Client: The target is peptidyl-prolyl cis-trans isomerase C, with this sequence: MFGWNKKKKTASARHILVSDREQCEALKAVIEAGADFAEVAKQHSTCPSGKNGGDLGSFRERQMVKEFNDVVFSAELHKVHGPVKTQFGYHLIEITERSTDK

The starting antibody Fv is: VH: EVQLQQSGTVLARPGTSVKMSCKASGYTSSIYYMHWVKQRPGQGLEWIGSIEEETGKPNYKQKFKGKAKLTAVTSASTAYMEVNSLTNEDSAVYYCTRTKFLGTPYYWGQGTLVTVSA VL: DIQMTQTTSSLSASLGDRVTIGCRASQDVTANLNWYQQKPDGAVRLLIYYADSLESGVPSRFSGSGSGTHFSLTISNLEQEDIGTYFCHQFKDLPLTFGSGTKLEIK

Modelled complex:
Amino acid sequence: MFGWNKKKKTASARHILVSDREQCEALKAVIEAGADFAEVAKQHSTCPSGKNGGDLGSFRERQMVKEFNDVVFSAELHKVHGPVKTQFGYHLIEITERSTDK
Amino acid sequence: EVQLQQSGTVLARPGTSVKMSCKASGYTSSIYYMHWVKQRPGQGLEWIGSIEEETGKPNYKQKFKGKAKLTAVTSASTAYMEVNSLTNEDSAVYYCTRTKFLGTPYYWGQGTLVTVSA
Amino acid sequence: DIQMTQTTSSLSASLGDRVTIGCRASQDVTANLNWYQQKPDGAVRLLIYYADSLESGVPSRFSGSGSGTHFSLTISNLEQEDIGTYFCHQFKDLPLTFGSGTKLEIK
Repeated sequence: MFGWNKKKKTASARHILVSDREQCEALKAVIEAGADFAEVAKQHSTCPSGKNGGDLGSFRERQMVKEFNDVVFSAELHKVHGPVKTQFGYHLIEITERSTDK
Repeated sequence: EVQLQQSGTVLARPGTSVKMSCKASGYTSSIYYMHWVKQRPGQGLEWIGSIEEETGKPNYKQKFKGKAKLTAVTSASTAYMEVNSLTNEDSAVYYCTRTKFLGTPYYWGQGTLVTVSA
Repeated sequence: DIQMTQTTSSLSASLGDRVTIGCRASQDVTANLNWYQQKPDGAVRLLIYYADSLESGVPSRFSGSGSGTHFSLTISNLEQEDIGTYFCHQFKDLPLTFGSGTKLEIK
């Protein structure tokens, strides 16, 4: 009974999670200087998604905590955003697809 | 669609242990957490803890550390909770609920009733 | 820990009535707040997520409002099937916590 076409927004993203804000900032700088996001995620992320380059797959708007959601559904695609603070620590986020950006 | 099927009612004696299960149906490639929630008769809901299904890494509310043990068998899409050293205070309905990473608990199991009596 | 408070433990109302159930968080949860219905048989159903978003398949007579620390669930045009207990729930921080519940009875 769910998932009927109700004009919901969707997005795909990858992320890197670390517990230290300064480490998060340093990783962001390294990626902005040319390091591969997926390799940094594999080496440093504390989230299980790190094994797959930080890939979180696809999800709907408002399915995740507000702080993460707002970045994914408003920020520029294909750029690294963060640090974003959640209950798990500090995230770097890259939005790879968003249903409203066609 | 995800459905959560919990194991059946348990009648237990004080001082023993109970292990209950929560089997998920419906597959996705997302990262999932199984949460466990206690409800004593006529009372509200209390979070016990969660387990990262892929890694088996648990997280417990402090009062349940050592009292509850969370495990998961990823290949069977099944999470387990064992509650030890049972007393009357452990008589409750226990729910499982599954979330994606950072997600809302959308789907709930039907509950497992545990009754502890001499 | 973030404490969730529902000051009204039970509520009695008539069919067709409009009721509002309140919930307060001890700390700012932004919009990381859900409302659940527990039927008398124990089945738990998500009604409202993200403070004010109606879950798919939930009747539009249910609505949520609020942000931060003060939240409400409103049920308009009460029907017999609305009998049950209503819980707010925050998912901003661990441990996850729930309100004590508001039992709704229909007279």

Consultant: All structures and effects on binding here are computed predictions, not measurements.

Client: Numbering each chain sequentially, what does heavy K100S do?

Consultant: It is strongly disfavored by the calculation. Heavy K100, in CDR-H3, has no steady contact with the target, yet with serine the model cannot place the antibody reliably. The contacts do not explain this, though lysine may support the loop's shape. The starting design remains the current lead.

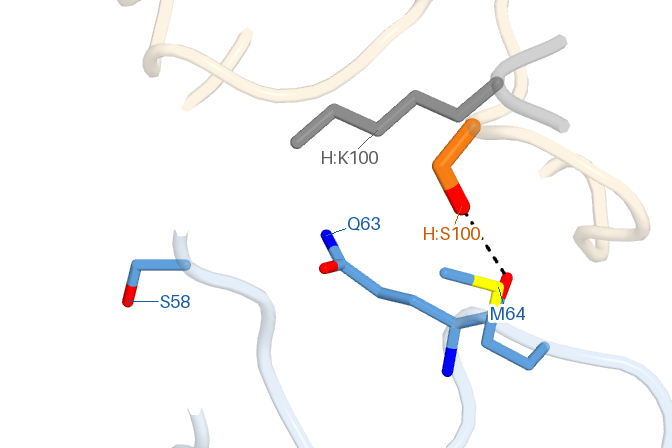
Heavy K100S near target S58, Q63 and M64, with the old side chain gray, the new one orange and target residues blue. Throughout, dashed lines are the polar contacts of just the one model drawn; only those that persist from model to model count as bonds in the text.

Client: What about its neighbor, with heavy F101Y?

Consultant: This mutant is much less likely to bind, by the model. Heavy F101 nestles against target H15, C47, F88 and H91, whereas tyrosine yields no dependable binding arrangement. The pocket probably fits phenylalanine too closely to accept even an added hydroxyl, so phenylalanine stays.

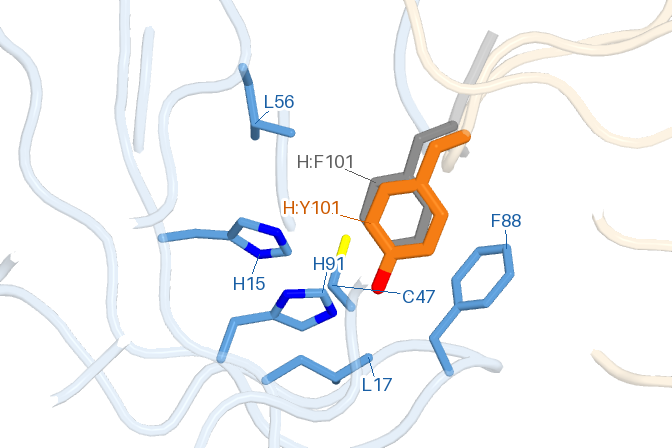
Heavy F101Y with target H15, L17, C47, L56, F88 and H91.

Client: How does light S53D fare in CDR-L2?

Consultant: Predicted affinity increases, and this becomes the current lead. Serine makes a hydrogen bond to target R62. Aspartate lies against that arginine and forms salt bridges with both it and target K8, although light Y49 loses its contact with R62. A negative charge appears well suited to these two positively charged loop residues.

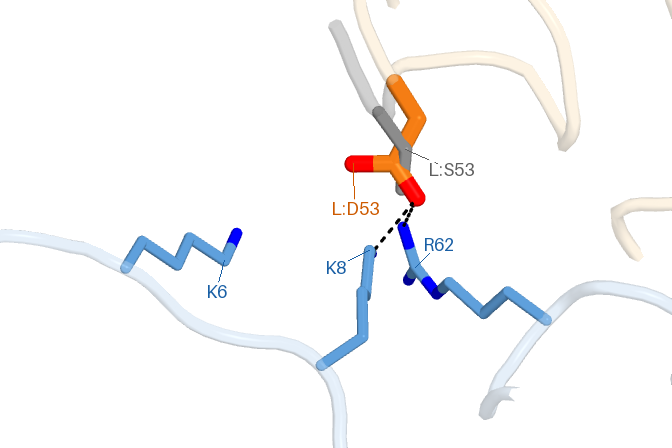
Light S53D beside target K6, K8 and R62.

Client: And light D53Q at the same position?

Consultant: The substitution is predicted to destabilize the complex, so aspartate is kept. Glutamine still rests against target R62, but both salt bridges disappear, as does the one from neighboring light D52 to R62. This suggests that a polar side chain cannot stand in for a charged one here.

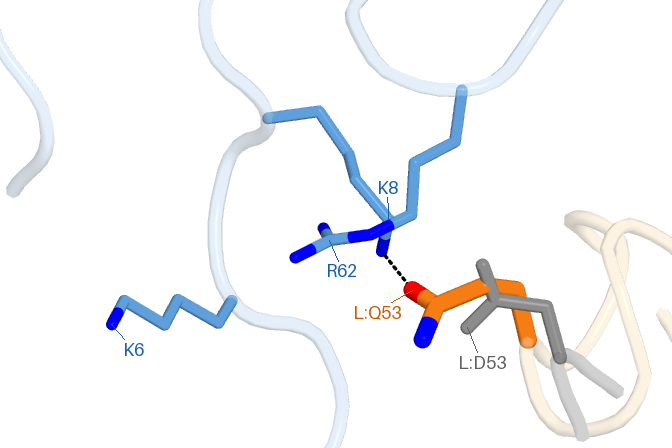
Light D53Q with target K6, K8 and R62.

Client: Back in CDR-H3, what happens with heavy L102S?

Consultant: Predicted affinity decreases. Leucine sits among target M64, V65, F68, T86 and F88, and its backbone hydrogen-bonds to that of V65. Serine touches only V65 and F88 and loses the backbone bond. Heavy K100 and F101 pick up contacts, including with target M64, but these apparently cannot replace a nonpolar side chain filling this largely hydrophobic hollow. Leucine is retained.

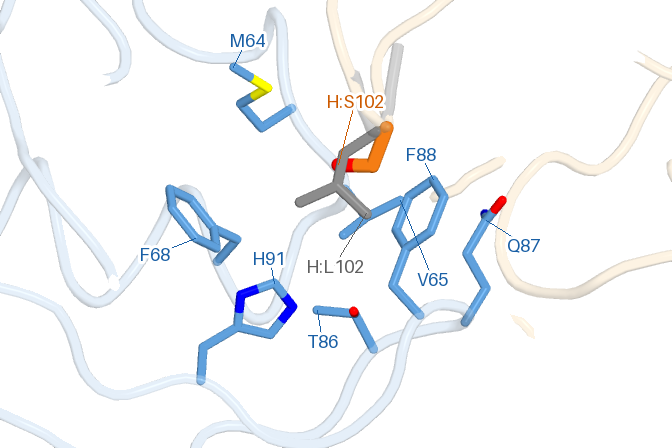
Heavy L102S among target M64, V65, F68, T86 and F88.

Client: What does the model make of heavy F101W?

Consultant: The calculation disfavors it by a wide margin. In the current lead, phenylalanine contacts target H15, C47, L56, F88 and H91. Tryptophan keeps only L56 and adds M64, while heavy L102 and light N32 both lose contact with target V65. Together with the tyrosine result, this points to a pocket with little tolerance for anything larger than phenylalanine. The current lead stands.

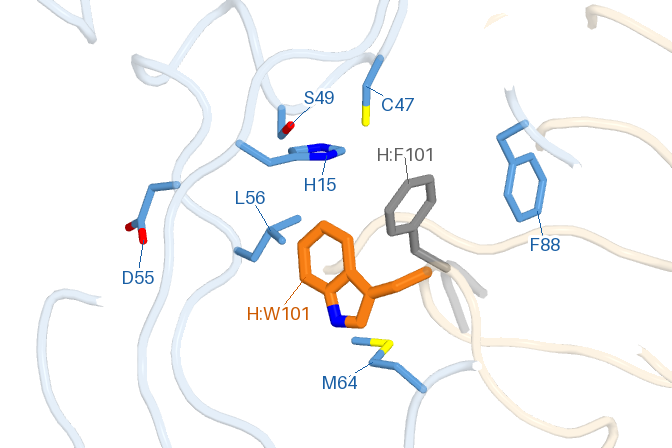
Heavy F101W with target H15, C47, L56, M64 and F88.

Client: In CDR-L3, what is the effect of light K92Y?

Consultant: It is predicted to destabilize the complex substantially, and lysine stays. Light K92 forms a salt bridge with E67, on a target helix, whereas tyrosine merely leans on that glutamate. Light Y50 also gives up its hydrogen bond to target N69 and gains one to the M64 backbone. A few other contacts appear, but an aromatic ring seems a poor substitute for a flexible, positive side chain beside this acid.

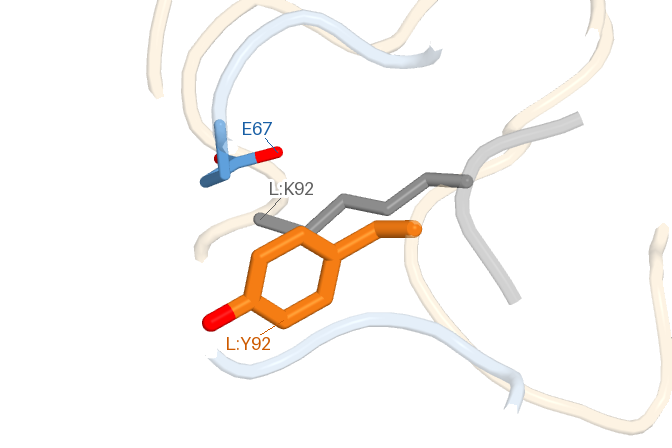
Light K92Y next to target E67.

Client: How about light N32E in CDR-L1?

Consultant: Predicted affinity decreases sharply, so it is not adopted. Asparagine touches target V65 and hydrogen-bonds to both the K66 backbone and E67. Glutamate preserves the V65 contact and the backbone bond, but places a negative charge close to E67. The hydrogen bonds from light T30 to E67 and from light Y50 to the K66 backbone vanish too. Disruption of this network is a plausible cause, with repulsion adding to it.

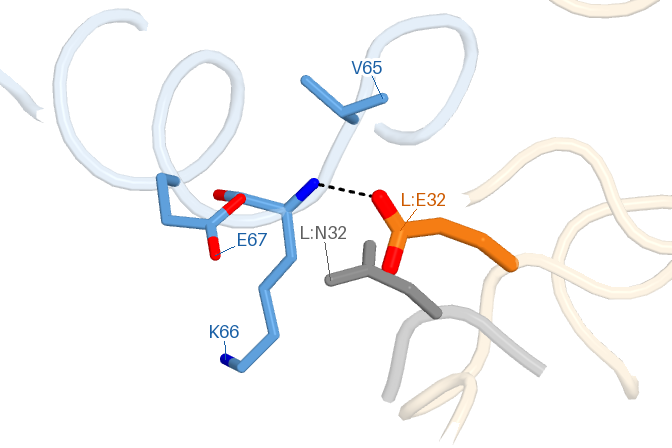
Light N32E against target V65, K66 and E67.

Client: And with the shorter acid, light N32D?

Consultant: By the model, this mutant is far less likely to bind than the current lead, which is unchanged. Aspartate also keeps the V65 contact and the bond to the K66 backbone, but sits near the like charge of target E67, and the same light T30 and Y50 bonds go. Since aspartate is nearly the shape of asparagine, the amide itself probably matters: it can donate a hydrogen bond to glutamate, and a carboxylate cannot.

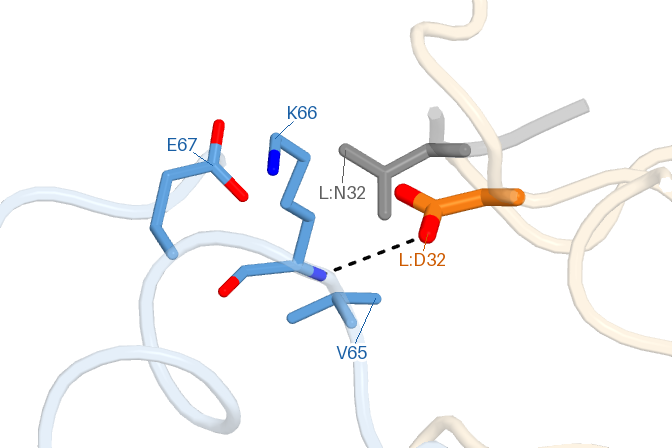
Light N32D against target V65, K66 and E67.

Client: What comes of light D53Y?

Consultant: The calculation strongly disfavors it. Tyrosine lies along target R62 and hydrogen-bonds to it, but the salt bridges to K8 and R62 are gone. Light D52 loses its bridge as well, and light Y50 trades its bond to target N69 for one to the M64 backbone. Aspartate stays, having outperformed neutral serine, glutamine and tyrosine, most likely through its charge.

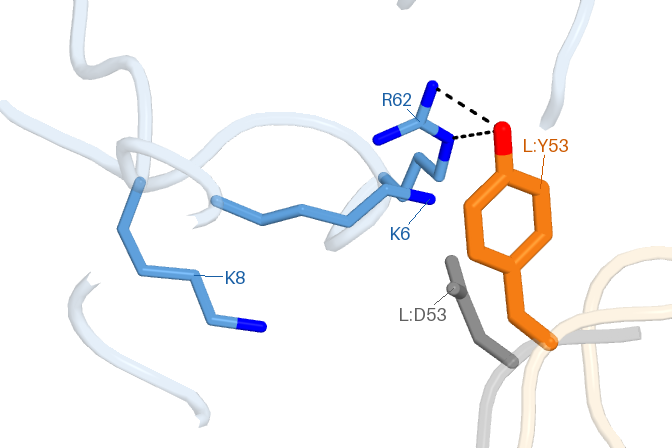
Light D53Y beside target K6, K8 and R62.

Client: What is the prediction for heavy L102Q?

Consultant: A large decrease in predicted affinity, so leucine remains. Glutamine keeps the backbone bond to target V65, touches V65, Q87 and F88, and adds a hydrogen bond to the Q87 backbone. However, it loses leucine's contacts with M64, F68 and T86, and light F91 no longer bonds to Q87. As with serine, new polar contacts appear unable to make up for lost hydrophobic packing.

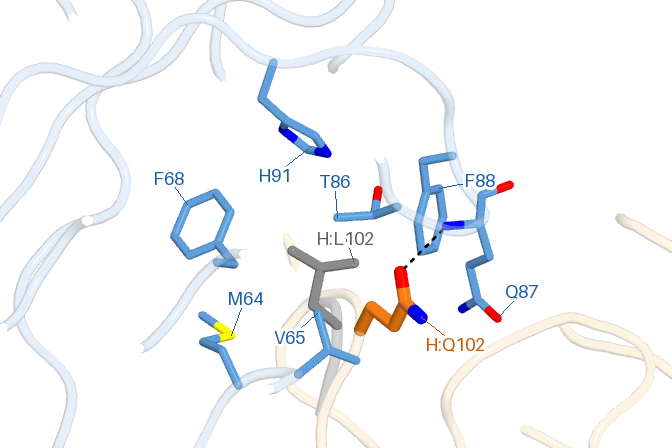
Heavy L102Q among target M64, V65, F68, T86, Q87 and F88.

Client: Further along CDR-H3, what about heavy Y106F?

Consultant: This one is favored by the calculation and becomes the current lead. Neither ring contacts the target steadily, so any effect is probably indirect. Heavy T104 gains a hydrogen bond to the target R62 backbone, heavy I31 meets target P48, and heavy L102 takes over the H91 contact from heavy F101. Meanwhile, L102 stops packing against target V65, and light Y50 loses its bond to the K66 backbone. Removing the hydroxyl may let the loop settle differently, but these mixed shifts offer no clear explanation.

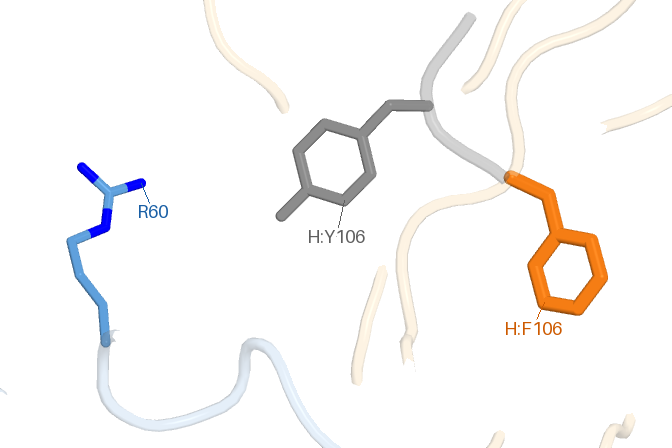
Heavy Y106F with target R60.

Client: And next door, heavy P105K?

Consultant: It is predicted to stabilize the complex, and is carried forward as the current lead. Proline only grazes target Q63, and lysine has no lasting target contact, so the contacts leave the gain unexplained. Replacing proline frees the backbone, which might help CDR-H3, but that is conjecture.

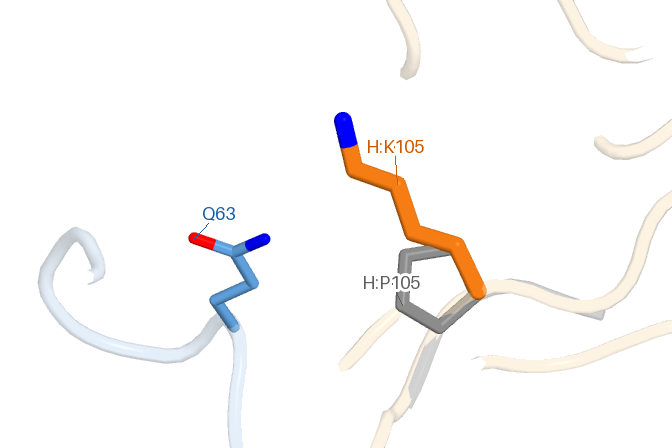
Heavy P105K near target Q63.

Client: How does a positive charge fare in CDR-L1, with light N32R?

Consultant: The mutant is much less likely to bind, by the model. Arginine keeps the target V65 contact and forms a salt bridge with E67, but loses asparagine's bond to the K66 backbone. Farther away, heavy F101 loses target H15 and L56, and heavy Y33 loses target F88, despite some new contacts elsewhere. The long side chain may shift how the whole antibody sits. With both acids and a base disfavored, the site appears to prefer a compact, neutral amide, and asparagine stays.

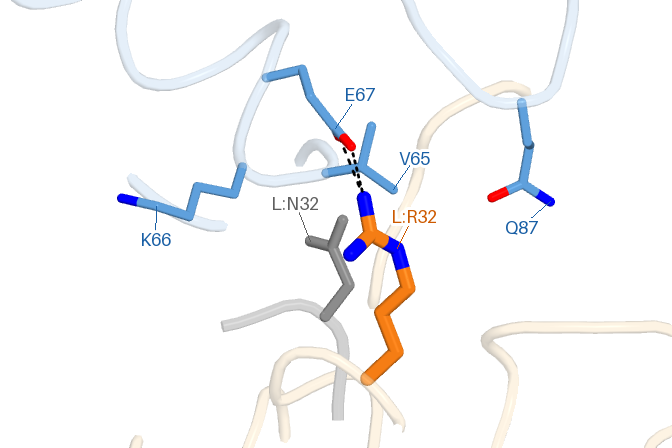
Light N32R with target V65, K66, E67 and Q87.

Client: What does heavy Y33F do in CDR-H1?

Consultant: Predicted affinity is essentially unchanged. Either ring rests against target F88, which suggests that the hydroxyl contributes little. The current lead keeps its tyrosine.

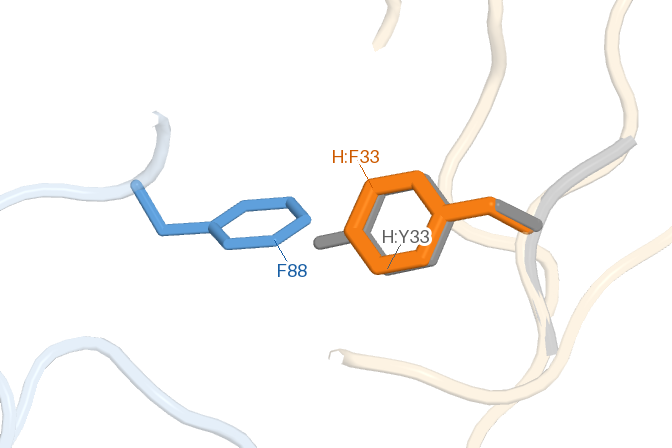
Heavy Y33F against target F88.

Client: What about adding a side chain in CDR-H3, with heavy G103N?

Consultant: The calculation neither favors nor disfavors it. Glycine just brushes target Q63, M64 and V65. Asparagine contacts Q63 and hydrogen-bonds to it, but heavy T104 stops packing against that same residue. One contact may simply replace another, and glycine is retained.

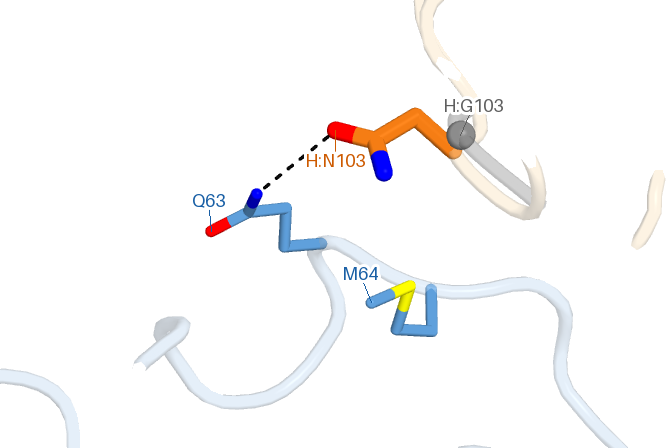
Heavy G103N beside target Q63 and M64.

Client: And heavy T104V?

Consultant: The mutant is about as likely to bind as the current lead, by the model, and is not adopted. Threonine hydrogen-bonds to the target R62 and Q63 backbones and touches Q63 and M64. Valine, similar in shape, lacks those side-chain bonds but keeps the backbone-to-backbone bond with Q63 and extends the packing to V65. Heavy F101 also gains target L17, and the light Y50 backbone bonds to R62. The gains and losses seem to balance.

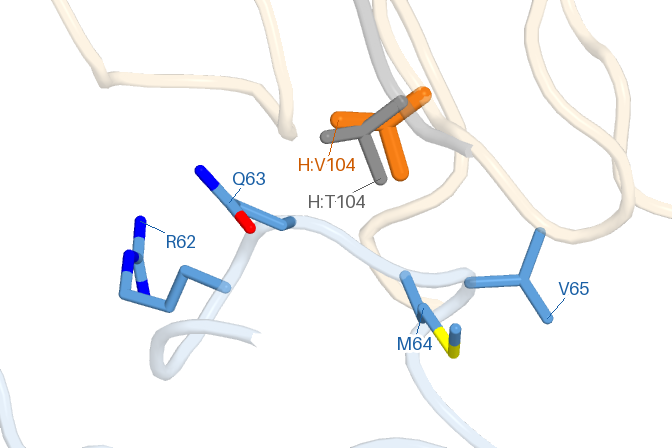
Heavy T104V with target R62, Q63, M64 and V65.

Client: Which design comes out best overall?

Consultant: The one carrying light S53D and heavy P105K/Y106F. It is far more likely to bind than the starting design, by the model, and its interface is predicted with confidence. Its sequence is: VH: EVQLQQSGTVLARPGTSVKMSCKASGYTSSIYYMHWVKQRPGQGLEWIGSIEEETGKPNYKQKFKGKAKLTAVTSASTAYMEVNSLTNEDSAVYYCTRTKFLGTKFYWGQGTLVTVSA VL: DIQMTQTTSSLSASLGDRVTIGCRASQDVTANLNWYQQKPDGAVRLLIYYADDLESGVPSRFSGSGSGTHFSLTISNLEQEDIGTYFCHQFKDLPLTFGSGTKLEIK

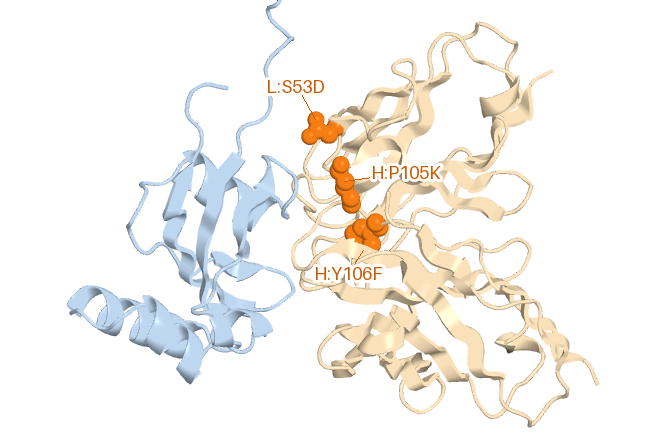
The final complex, with the target pale blue, the binder pale orange and side chains that differ from the start as orange spheres.

Client: What does this target want from a binder?

Consultant: The predictions favor a closely fitted hydrophobic pair in CDR-H3: phenylalanine at heavy 101 against target H15, C47, L56 and F88, and leucine at heavy 102 against M64, F68, T86, F88 and H91. Backbone bonds from heavy 102 and 104 hold the target's Q63 to V65 loop alongside.

On the light chain, they favor aspartate at 53, working with light D52 to meet the positive patch at target K8 and R62. Near target E67, they favor asparagine at light 32 and lysine at light 92, although that lysine only packs against E67 in the final model, with no salt bridge.

Lysine at heavy 100 and 105 and phenylalanine at heavy 106 are also preferred, possibly for their influence on the loop. Heavy 33, 103 and 104 each tolerate the substitution tried, without predicted gain.

The predictions argue against larger rings at heavy 101, polar side chains at heavy 102, neutral ones at light 53, tyrosine at light 92 and either charge at light 32. A new hydrogen bond or salt bridge offers little predicted benefit when it displaces the packing around it.